# Side-chain swaps in a nanobody against Enhancer of rudimentary homolog

The target is Enhancer of rudimentary homolog: MSHTILLVQPTKRPEGRTYADYESVNECMEGVCKMYEEHLKRMNPNSPSITYDISQLFDFVDDLADLSCLVYRADTQTYQPYNKDWIKEKIYVLLRRQAQQAGK

The starting nanobody, numbered sequentially like the target: EVQLVESGGGLVQAGGSLRLSCAASGRLSRYPDVGWFRQAPGKERTFVARIDIYLGSIYYADSVKGRFTISRDNAKNTVYLQMNSLKPEDTAIYYCAAEKLTVGGPNLDYWGQGTQVTVSS

A model of the two together, with the target as the first chain:
Amino acid sequence: MSHTILLVQPTKRPEGRTYADYESVNECMEGVCKMYEEHLKRMNPNSPSITYDISQLFDFVDDLADLSCLVYRADTQTYQPYNKDWIKEKIYVLLRRQAQQAGK
Amino acid sequence: EVQLVESGGGLVQAGGSLRLSCAASGRLSRYPDVGWFRQAPGKERTFVARIDIYLGSIYYADSVKGRFTISRDNAKNTVYLQMNSLKPEDTAIYYCAAEKLTVGGPNLDYWGQGTQVTVSS
């Protein structure tokens, strides 16, 4: 379990910067997915459920002006920064594992 | 929805080479897991090779390791299978397949129509 800080800049305007923190990398990756899911809910408010594929999620992530995270390392007592590409890879691993557990 | 069209099959002598292409009708980058399967007459379809761009993983069936190489060119929306040192047992219809990983619904598999490869002894 590694405390993880997500840093988000949705557009080029710096006043839109925000952050969120999580108890683990996996929870942070789920947080990114939920950010996209909230975007879909705003676009489709009457839909009873949310469905998307990984490429739609990653297009959304790519359209963010910036996305990065800081992961706590207990062995060094420091935060390691990771970029958008690393985040996309971790999201893919998480979602692939979840699909396997659901028998997909 | 993507449509996949295989090409490059044909008749070749044992020991020869062929390069198969799989052209996608849309953005191939939307399908991180793409591969080749083959089906000999009267047999079930079997795995040949696949590539996963996010995991950086390339997998081959044991029967083709060292002889076949899979690659993809997302800019050209194309997947390739370079087949060297071909053997008569490689004779089959070769299919390209792509998997779309989906949240909130079933994963979707897309298949091409296949291209015939015949290796004569």
């Amino acid at each position: 379990m590694s405390h993880t800080i997500l840093l988000v800049q949705p557009t080029k305007r710096p006043e839109g910067r925000t952050y969120a923190d999580y108890e683990s990398v996996n929870e942070c990756m789920e947080g990114v997915c939920k950010m996209y899911e909230e975007h879909l809910k705003r676009m489709n408010p009457n839909s009873p459920s949310i469905t998307y594929d990984i490429s739609q999620l990653f297009d959304f992530v790519d359209d963010l002006a910036d996305l990065s995270c800081l992961v706590y390392r207990a062995d060094t007592q420091t935060y390691q920064p990771y970029n958008k590409d690393w985040i996309k890879e971790k999201i893919y691993v998480l979602l692939r594992r979840q699909a396997q557990q659901a028998g997909k | 929805e993507v449509q996949l069209v295989e090409s490059g099959g044909g008749l070749v002598q044992a020991g020869g080479s062929l390069r198969l292409s799989c052209a996608a009708s849309g953005r191939l980058s939307r399908y991180p897991d793409v591969g080749w399967f083959r089906q000999a007459p009267g047999k079930e379809r079997t795995f040949v090779a696949r590539i996963d761009i996010y995991l950086g993983s390339i997998y081959y069936a044991d029967s083709v390791k060292g002889r076949f190489t899979i690659s993809r060119d997302n800019a050209k929306n194309t997947v390739y299978l370079q087949m060297n040192s071909l053997k008569p047992e490689d004779t089959a219809i070769y299919y390209c397949a792509a998997e779309k990983l989906t949240v909130g619904g079933p994963n979707l598999d897309y298949w091409g129509q296949g291209t015939q490869v015949t290796v004569s002894s």

Nothing here is measured in a lab; every structure and outcome is a computed prediction.

## Arg27 to Asp, Tyr54 to Leu, Leu101 to Glu

In terms of binding the target, swapping Arg27 to Asp, Tyr54 to Leu and Leu101 to Glu presumably makes the binder far inferior to the starting design, our current lead. In the lead, Arg27 (CDR1) forms a salt bridge with target Asp59, Tyr54 (CDR2) rests on target Phe58 and Tyr92, and Leu101 (CDR3) sits against target Ile54, Tyr92 and Leu95. The variant cannot be placed reliably. A reversed charge, a lost ring or an acid among hydrophobic residues could each be responsible.

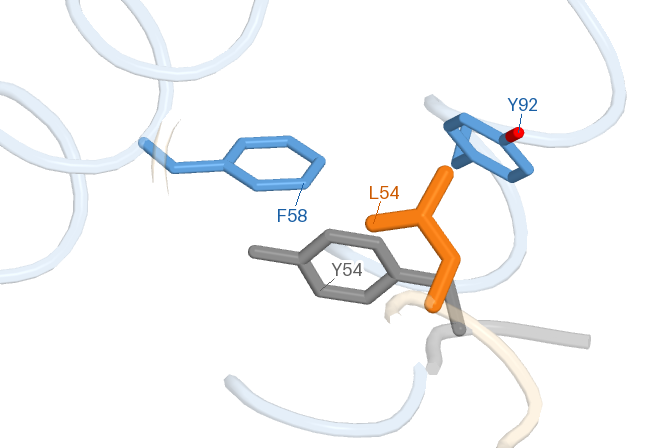
Tyr54 to Leu, overlaid on the lead's pose near target Phe58 and Tyr92, with the old side chain gray, the new one orange and target residues blue. Each close-up shows one of several predicted models, with close polar atoms joined by dashes; only those that persist from model to model count as bonds in the text.

## Leu101 to Ile

Swapping Leu101 to Ile has no expected effect on affinity. The backbone hydrogen bond to target Ile54 survives, while the side chain keeps target Tyr92 and trades Ile54 and Leu95 for Arg96. Nearby CDR3 hydrogen bonds to target Lys104 disappear. A similarly sized hydrophobic residue seems tolerable here, but with no gain, Leu stays.

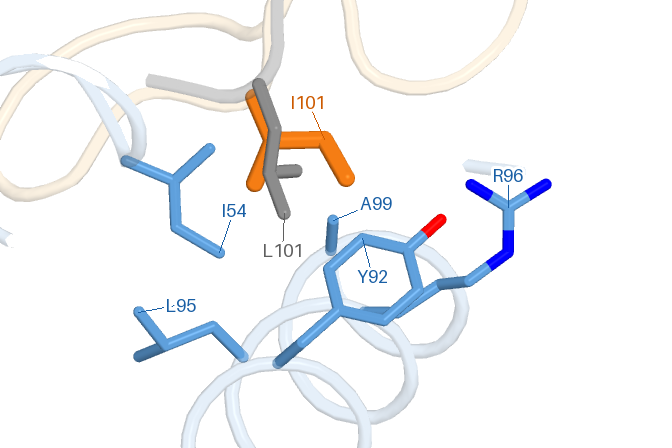
Leu101 to Ile, with target Ile54, Tyr92, Leu95 and Arg96.

## Asp52 to Ile, Lys100 to His, Val103 to Met

The variant carrying Asp52 to Ile, Lys100 to His and Val103 to Met is predicted to be a weaker binder than the current lead. In the lead, Asp52 (CDR2) hydrogen-bonds to target Tyr92, and Lys100 (CDR3) pairs with the charge of target Asp53. Val103 (CDR3) bonds backbone to backbone with target Tyr52 and touches Leu95. No dependable pose emerges, and the blame cannot be divided.

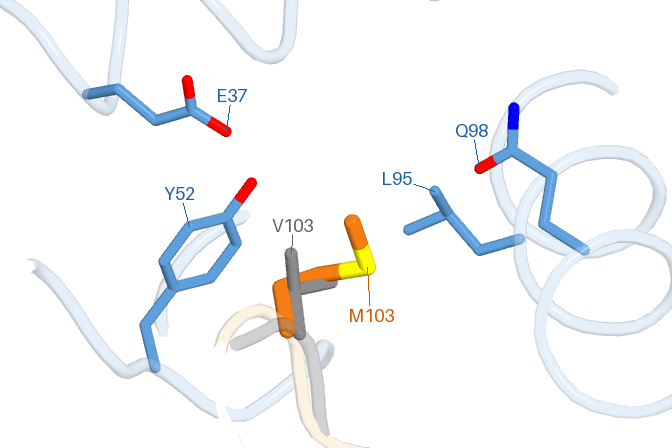
Val103 to Met, with target Glu37, Tyr52 and Leu95.

## Tyr54 to Asp

For binding the target, Tyr54 to Asp presumably leaves the binder inferior to the current lead. The variant's position on the target is uncertain. A short, charged side chain is probably a poor substitute for a broad ring lying against target Phe58 and Tyr92.

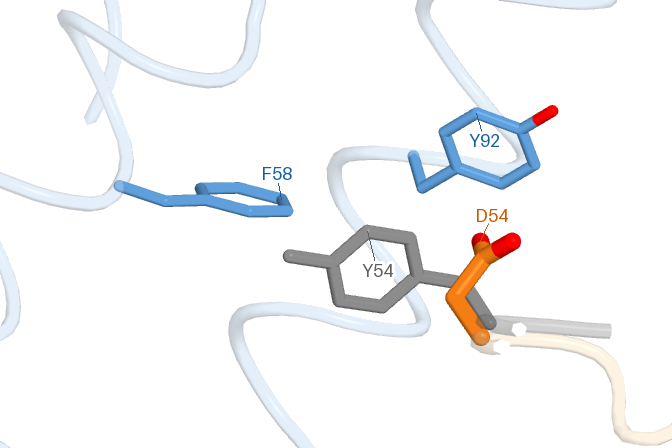
Tyr54 to Asp, overlaid on the lead's pose beside target Phe58 and Tyr92.

## Val103 to Pro

The predicted effect of Val103 to Pro on affinity is strongly detrimental. No trustworthy pose is found. Proline lacks an amide hydrogen and restricts the backbone, so it may disrupt the main-chain pairing that Val makes with target Tyr52.

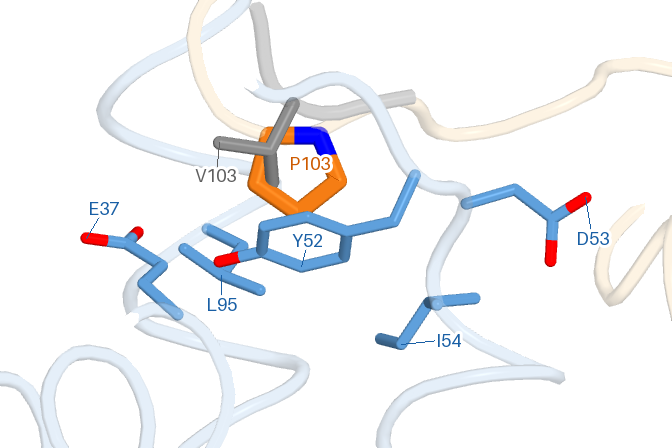
Val103 to Pro, with target Tyr52, Ile54 and Leu95.

## Val103 to Trp

As a variant of the current lead, Val103 to Trp is modelled as a much weaker binder. It too has no reliable pose. Trp can still donate a backbone hydrogen bond, so the likelier problem is size: its indole may not fit where Val nestles against target Tyr52 and Leu95.

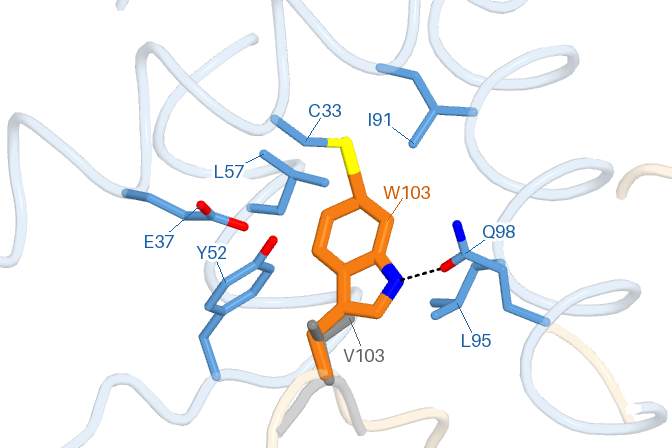
Val103 to Trp, with target Glu37, Tyr52, Ile91 and Leu95.

## Pro32 to Ala

In binding the target, Pro32 to Ala presumably makes the binder far superior to the current lead. In CDR1, Pro touches target Ile54 and Tyr92, whereas Ala touches only Tyr92. Binder Tyr54 now reaches target Ile54, and binder Asn107 loses its hydrogen bond to target Lys104. Removing the rigid ring may let neighboring loops settle better, though the contacts hardly explain so large a gain. This variant becomes the lead.

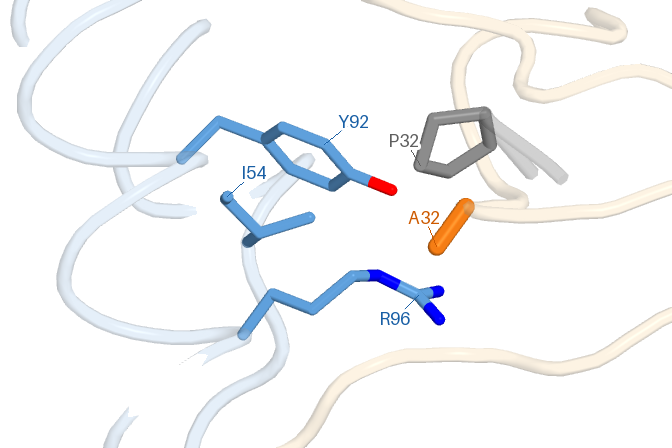
Pro32 to Ala, with target Ile54, Tyr92 and Arg96.

## Arg30 to Ile

No real effect on affinity is expected from Arg30 to Ile. This CDR1 arginine bonds to target Ser55 and Asp59 in the starting design, but only grazes Ser55 in the current lead. Ile sits more closely against that serine, apparently to little benefit, so Arg stays.

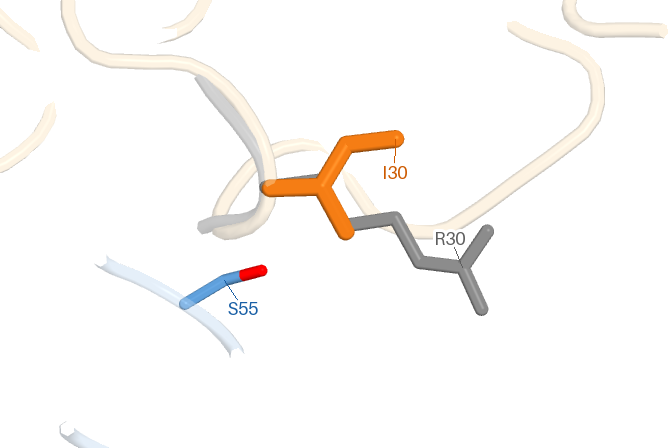
Arg30 to Ile, with target Ser55.

## Asp33 to Glu, Thr102 to Ile, Val103 to Ile

With Asp33 to Glu, Thr102 to Ile and Val103 to Ile, the variant is predicted to bind more strongly than the current lead. Glu33 (CDR1) keeps the salt bridge to target Arg96 and also lies against it. Where Thr102 (CDR3) only brushes the target, Ile102 rests on target Asp53 and makes a backbone hydrogen bond to target Lys104. Ile103 preserves Val's contacts, although binder Gly104 loses its bond to target Thr51.

These modest enlargements may fill the interface better, but none can be credited alone. All three carry forward.

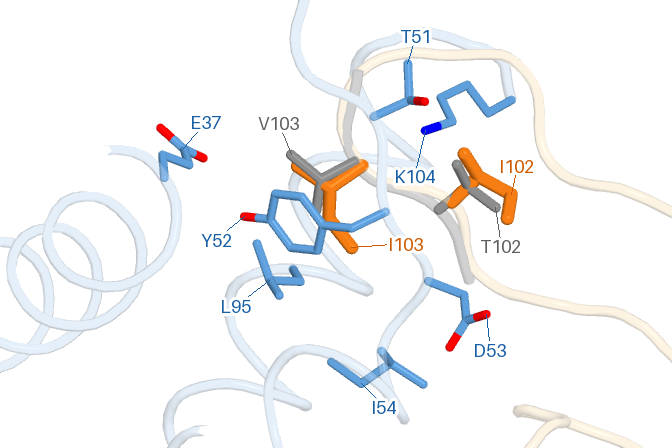
Val103 to Ile and Thr102 to Ile, with target Tyr52, Asp53, Leu95 and Lys104.

## Leu101 to Tyr

As far as binding goes, Leu101 to Tyr presumably makes the binder far inferior to the current lead. Tyr keeps the backbone bond to target Ile54, adds packing on target Ile54 and Ala99, and hydrogen-bonds to the backbone of Leu95. It loses target Tyr92, however. The ring may be too bulky to sit as Leu does, and new contacts need not mean a better fit.

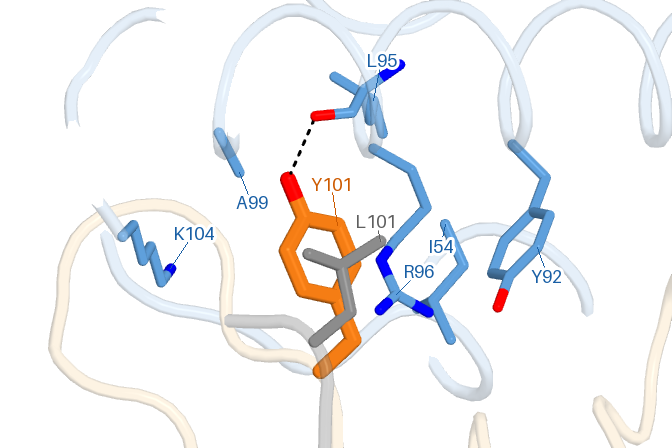
Leu101 to Tyr, with target Ile54, Tyr92, Leu95 and Ala99.

## Arg30 to Glu

Arg30 to Glu is expected to leave affinity about the same. Both side chains merely skim target Ser55. Since even a charge reversal makes little difference, this position probably contributes little in the current lead, which is retained.

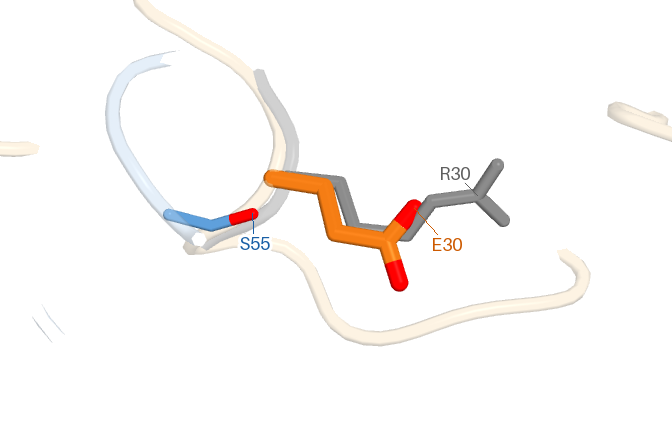
Arg30 to Glu, with target Ser55.

## Arg30 to Gly, Tyr54 to Ile, Leu101 to Ile

Combining Arg30 to Gly, Tyr54 to Ile and Leu101 to Ile gives a much weaker predicted binder than the current lead. Gly30 stays at the fringe, and the new Ile at binder position 54 loses target Phe58. Ile101 holds on to target Ile54 but leaves Tyr92, Leu95 and Arg96. Because Ile101 alone is neutral in an earlier lead and position 30 seems tolerant, the missing ring is the main suspect, though this variant cannot isolate it.

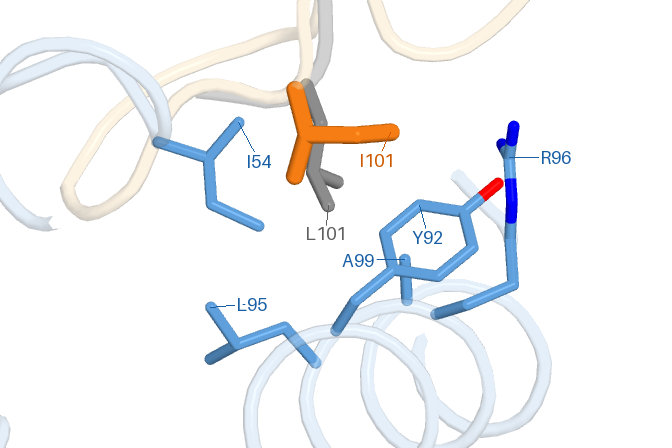
Leu101 to Ile, with target Ile54, Tyr92, Leu95 and Arg96.

## Ala32 to Tyr, Leu101 to Glu, Gly104 to Asn

In terms of binding, Ala32 to Tyr, Leu101 to Glu and Gly104 to Asn presumably leave the binder far inferior to the current lead. Tyr32 spreads across target Ile54, Tyr92 and Arg96. Asn104 (CDR3) hydrogen-bonds to target Glu37 and the backbone of Ile50, where Gly makes little contact. But Glu101 gives up Leu's packing and its backbone bond to target Ile54, touching only target Ala99. Losing that anchor may outweigh the additions, or the larger residues may themselves crowd the interface.

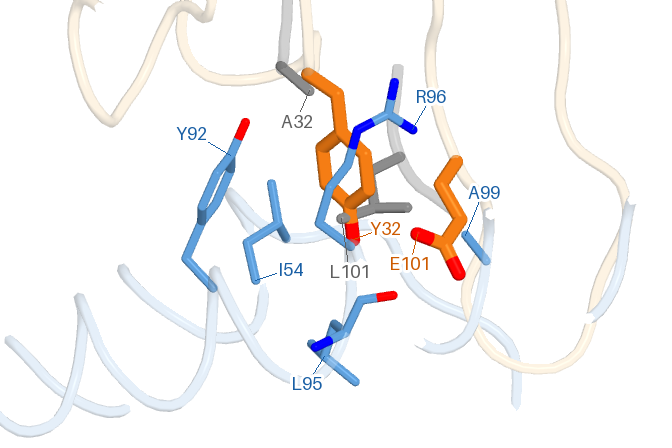
Leu101 to Glu and Ala32 to Tyr, with target Ile54, Tyr92, Arg96 and Ala99.

## Asp52 to Ala

The predicted effect of Asp52 to Ala on affinity is beneficial. The hydrogen bond to target Tyr92 goes, and Ala scarcely reaches that ring. Binder Ala32 also loses Tyr92, while Ile103 gains target Ile54 and Gly104 regains its backbone bond to target Thr51. Stripping water from a carboxylate is costly, and Asp's hydrogen bond may not have repaid that cost. This variant becomes the lead.

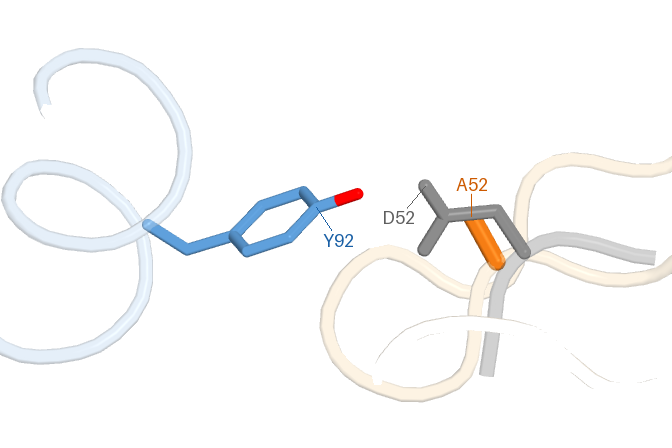
Asp52 to Ala, with target Tyr92.

## Gly104 to Met

As a variant of the current lead, Gly104 to Met is expected to be a far weaker binder. Met lies against target Glu37, Ile50 and Tyr52, but the backbone bond to target Thr51 is gone, and binder Lys100 comes away from target Asp53. The loop may need glycine's small size or flexibility to follow the target closely.

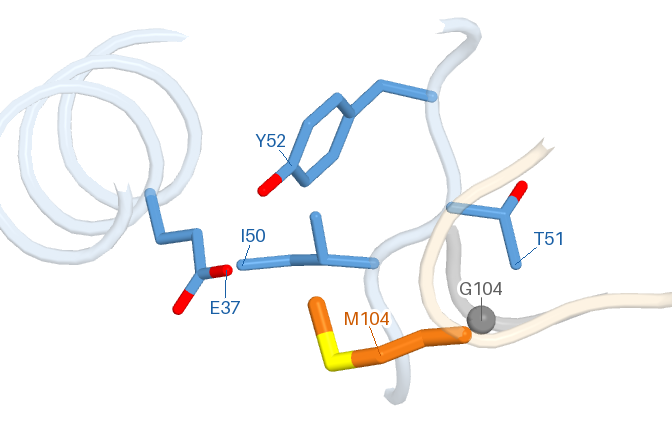
Gly104 to Met, with target Glu37, Ile50, Thr51 and Tyr52.

## Pro106 to Ile

For binding the target, Pro106 to Ile presumably makes the binder far inferior to the current lead. This CDR3 proline only grazes target Lys104, and Ile makes no consistent contact. Yet binder Ile102 and Gly105 lose their backbone bonds to Lys104, and binder Lys100 leaves target Asp53. Proline probably acts indirectly, holding the loop in shape.

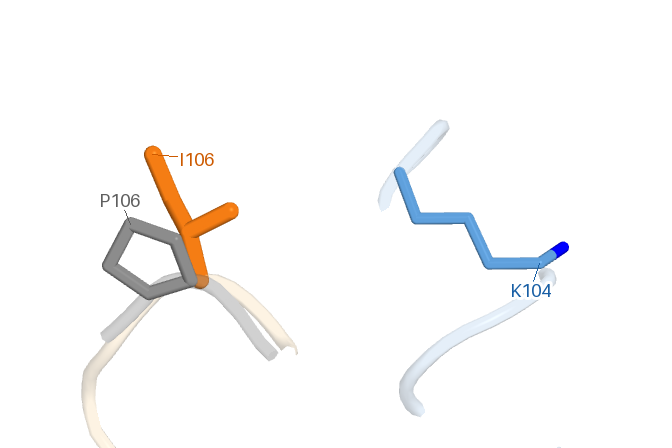
Pro106 to Ile, with target Lys104.

## Tyr54 to Phe

The expected effect of Tyr54 to Phe on affinity is strongly detrimental. The ring keeps target Phe58 and Tyr92 but trades target Ile54 for Lys88 and Glu89. Binder Leu101 also loses target Tyr92, and Lys100 loses target Asp53. The hydroxyl may help position the ring, but it shows no hydrogen bond to the target, so the contacts only partly explain the drop.

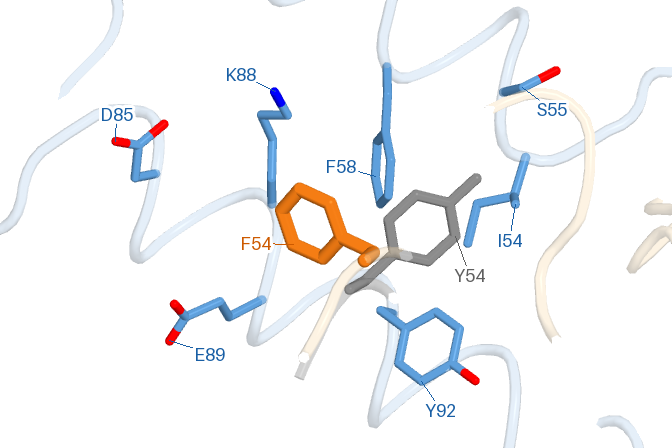
Tyr54 to Phe, with target Ile54, Phe58, Lys88, Glu89 and Tyr92.

## Arg27 to Asn, Ala52 to Gly, Leu101 to Gln

The variant with Arg27 to Asn, Ala52 to Gly and Leu101 to Gln is predicted to bind far more weakly than the current lead. It has no convincing pose. Asn cannot form the salt bridge to target Asp59, Gly may loosen CDR2, and Gln brings a polar amide to the patch around target Ile54 and Leu95. Any of these could contribute.

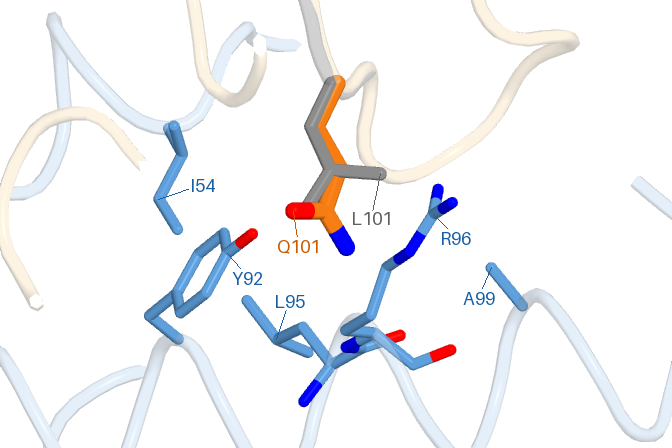
Leu101 to Gln, with target Ile54, Tyr92, Leu95 and Arg96.

## Glu33 to Leu, Leu101 to Pro, Asn107 to Asp

In binding the target, Glu33 to Leu, Leu101 to Pro and Asn107 to Asp presumably make the binder far inferior to the current lead. In that lead, Glu33 only lightly touches target Tyr92 and Arg96, and Asn107 (CDR3) hydrogen-bonds to target Lys104. The variant cannot be placed with confidence. Pro101 plausibly disturbs the backbone pairing with target Ile54, though its effect is not isolated.

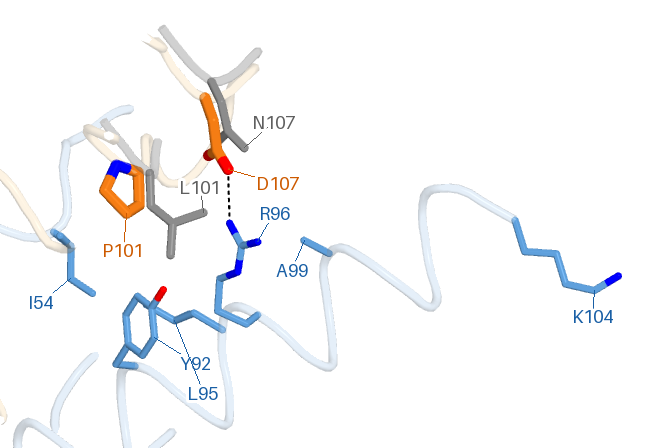
Leu101 to Pro and Asn107 to Asp, with target Ile54, Tyr92, Leu95 and Lys104.

## The final design

The best design carries Pro32 to Ala, Asp33 to Glu, Asp52 to Ala, Thr102 to Ile and Val103 to Ile. It is predicted to bind far better than the starting nanobody, with a confidently modelled interface.

Its sequence is: EVQLVESGGGLVQAGGSLRLSCAASGRLSRYAEVGWFRQAPGKERTFVARIAIYLGSIYYADSVKGRFTISRDNAKNTVYLQMNSLKPEDTAIYYCAAEKLIIGGPNLDYWGQGTQVTVSS

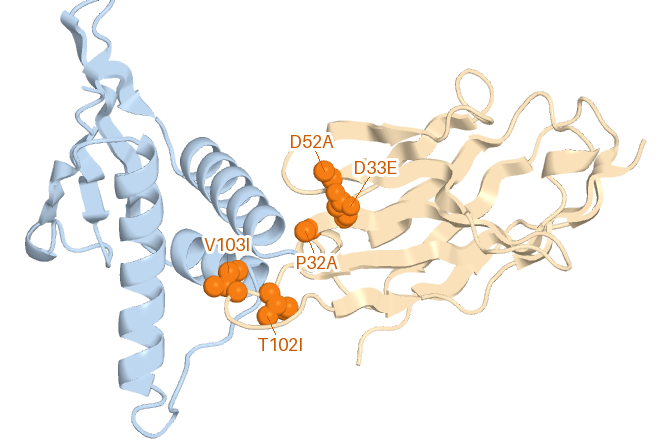
The whole final complex, with the target pale blue, the binder pale orange and side chains that differ from the start as orange spheres.

## What this target wants from a binder

The predictions favor a CDR3 that pairs its backbone with the target, through binder position 101 to target Ile54, 103 to Tyr52 and 104 to Thr51. Medium aliphatic side chains suit this stretch: Leu at 101 (Ile is tolerated in the starting design), Ile at 102, and Ile or Val at 103. Together they cover target Tyr52, Asp53, Ile54, Tyr92 and Leu95. Binder Gly104 and Pro106 appear to maintain the loop's shape.

In CDR2, the predictions favor Tyr at 54, against target Ile54, Phe58 and Tyr92, with even Phe a poor replacement. Binder Leu55 adds packing on target Glu89, Tyr92 and Val93. Small Ala is favored at binder positions 32 and 52, while position 30 is permissive. The final design keeps salt bridges from binder Arg27 to target Asp59 and from binder Glu99 to target Arg96, though neither is tested alone.

The predictions argue against large aromatics at binder positions 101 and 103, proline at 103, and replacing Tyr54, Gly104 or Pro106. Polar residues and proline at 101 also look unfavorable, although they appear only in combined swaps. Extra contacts are a poor trade when they displace the backbone pairing or the snug hydrophobic fit.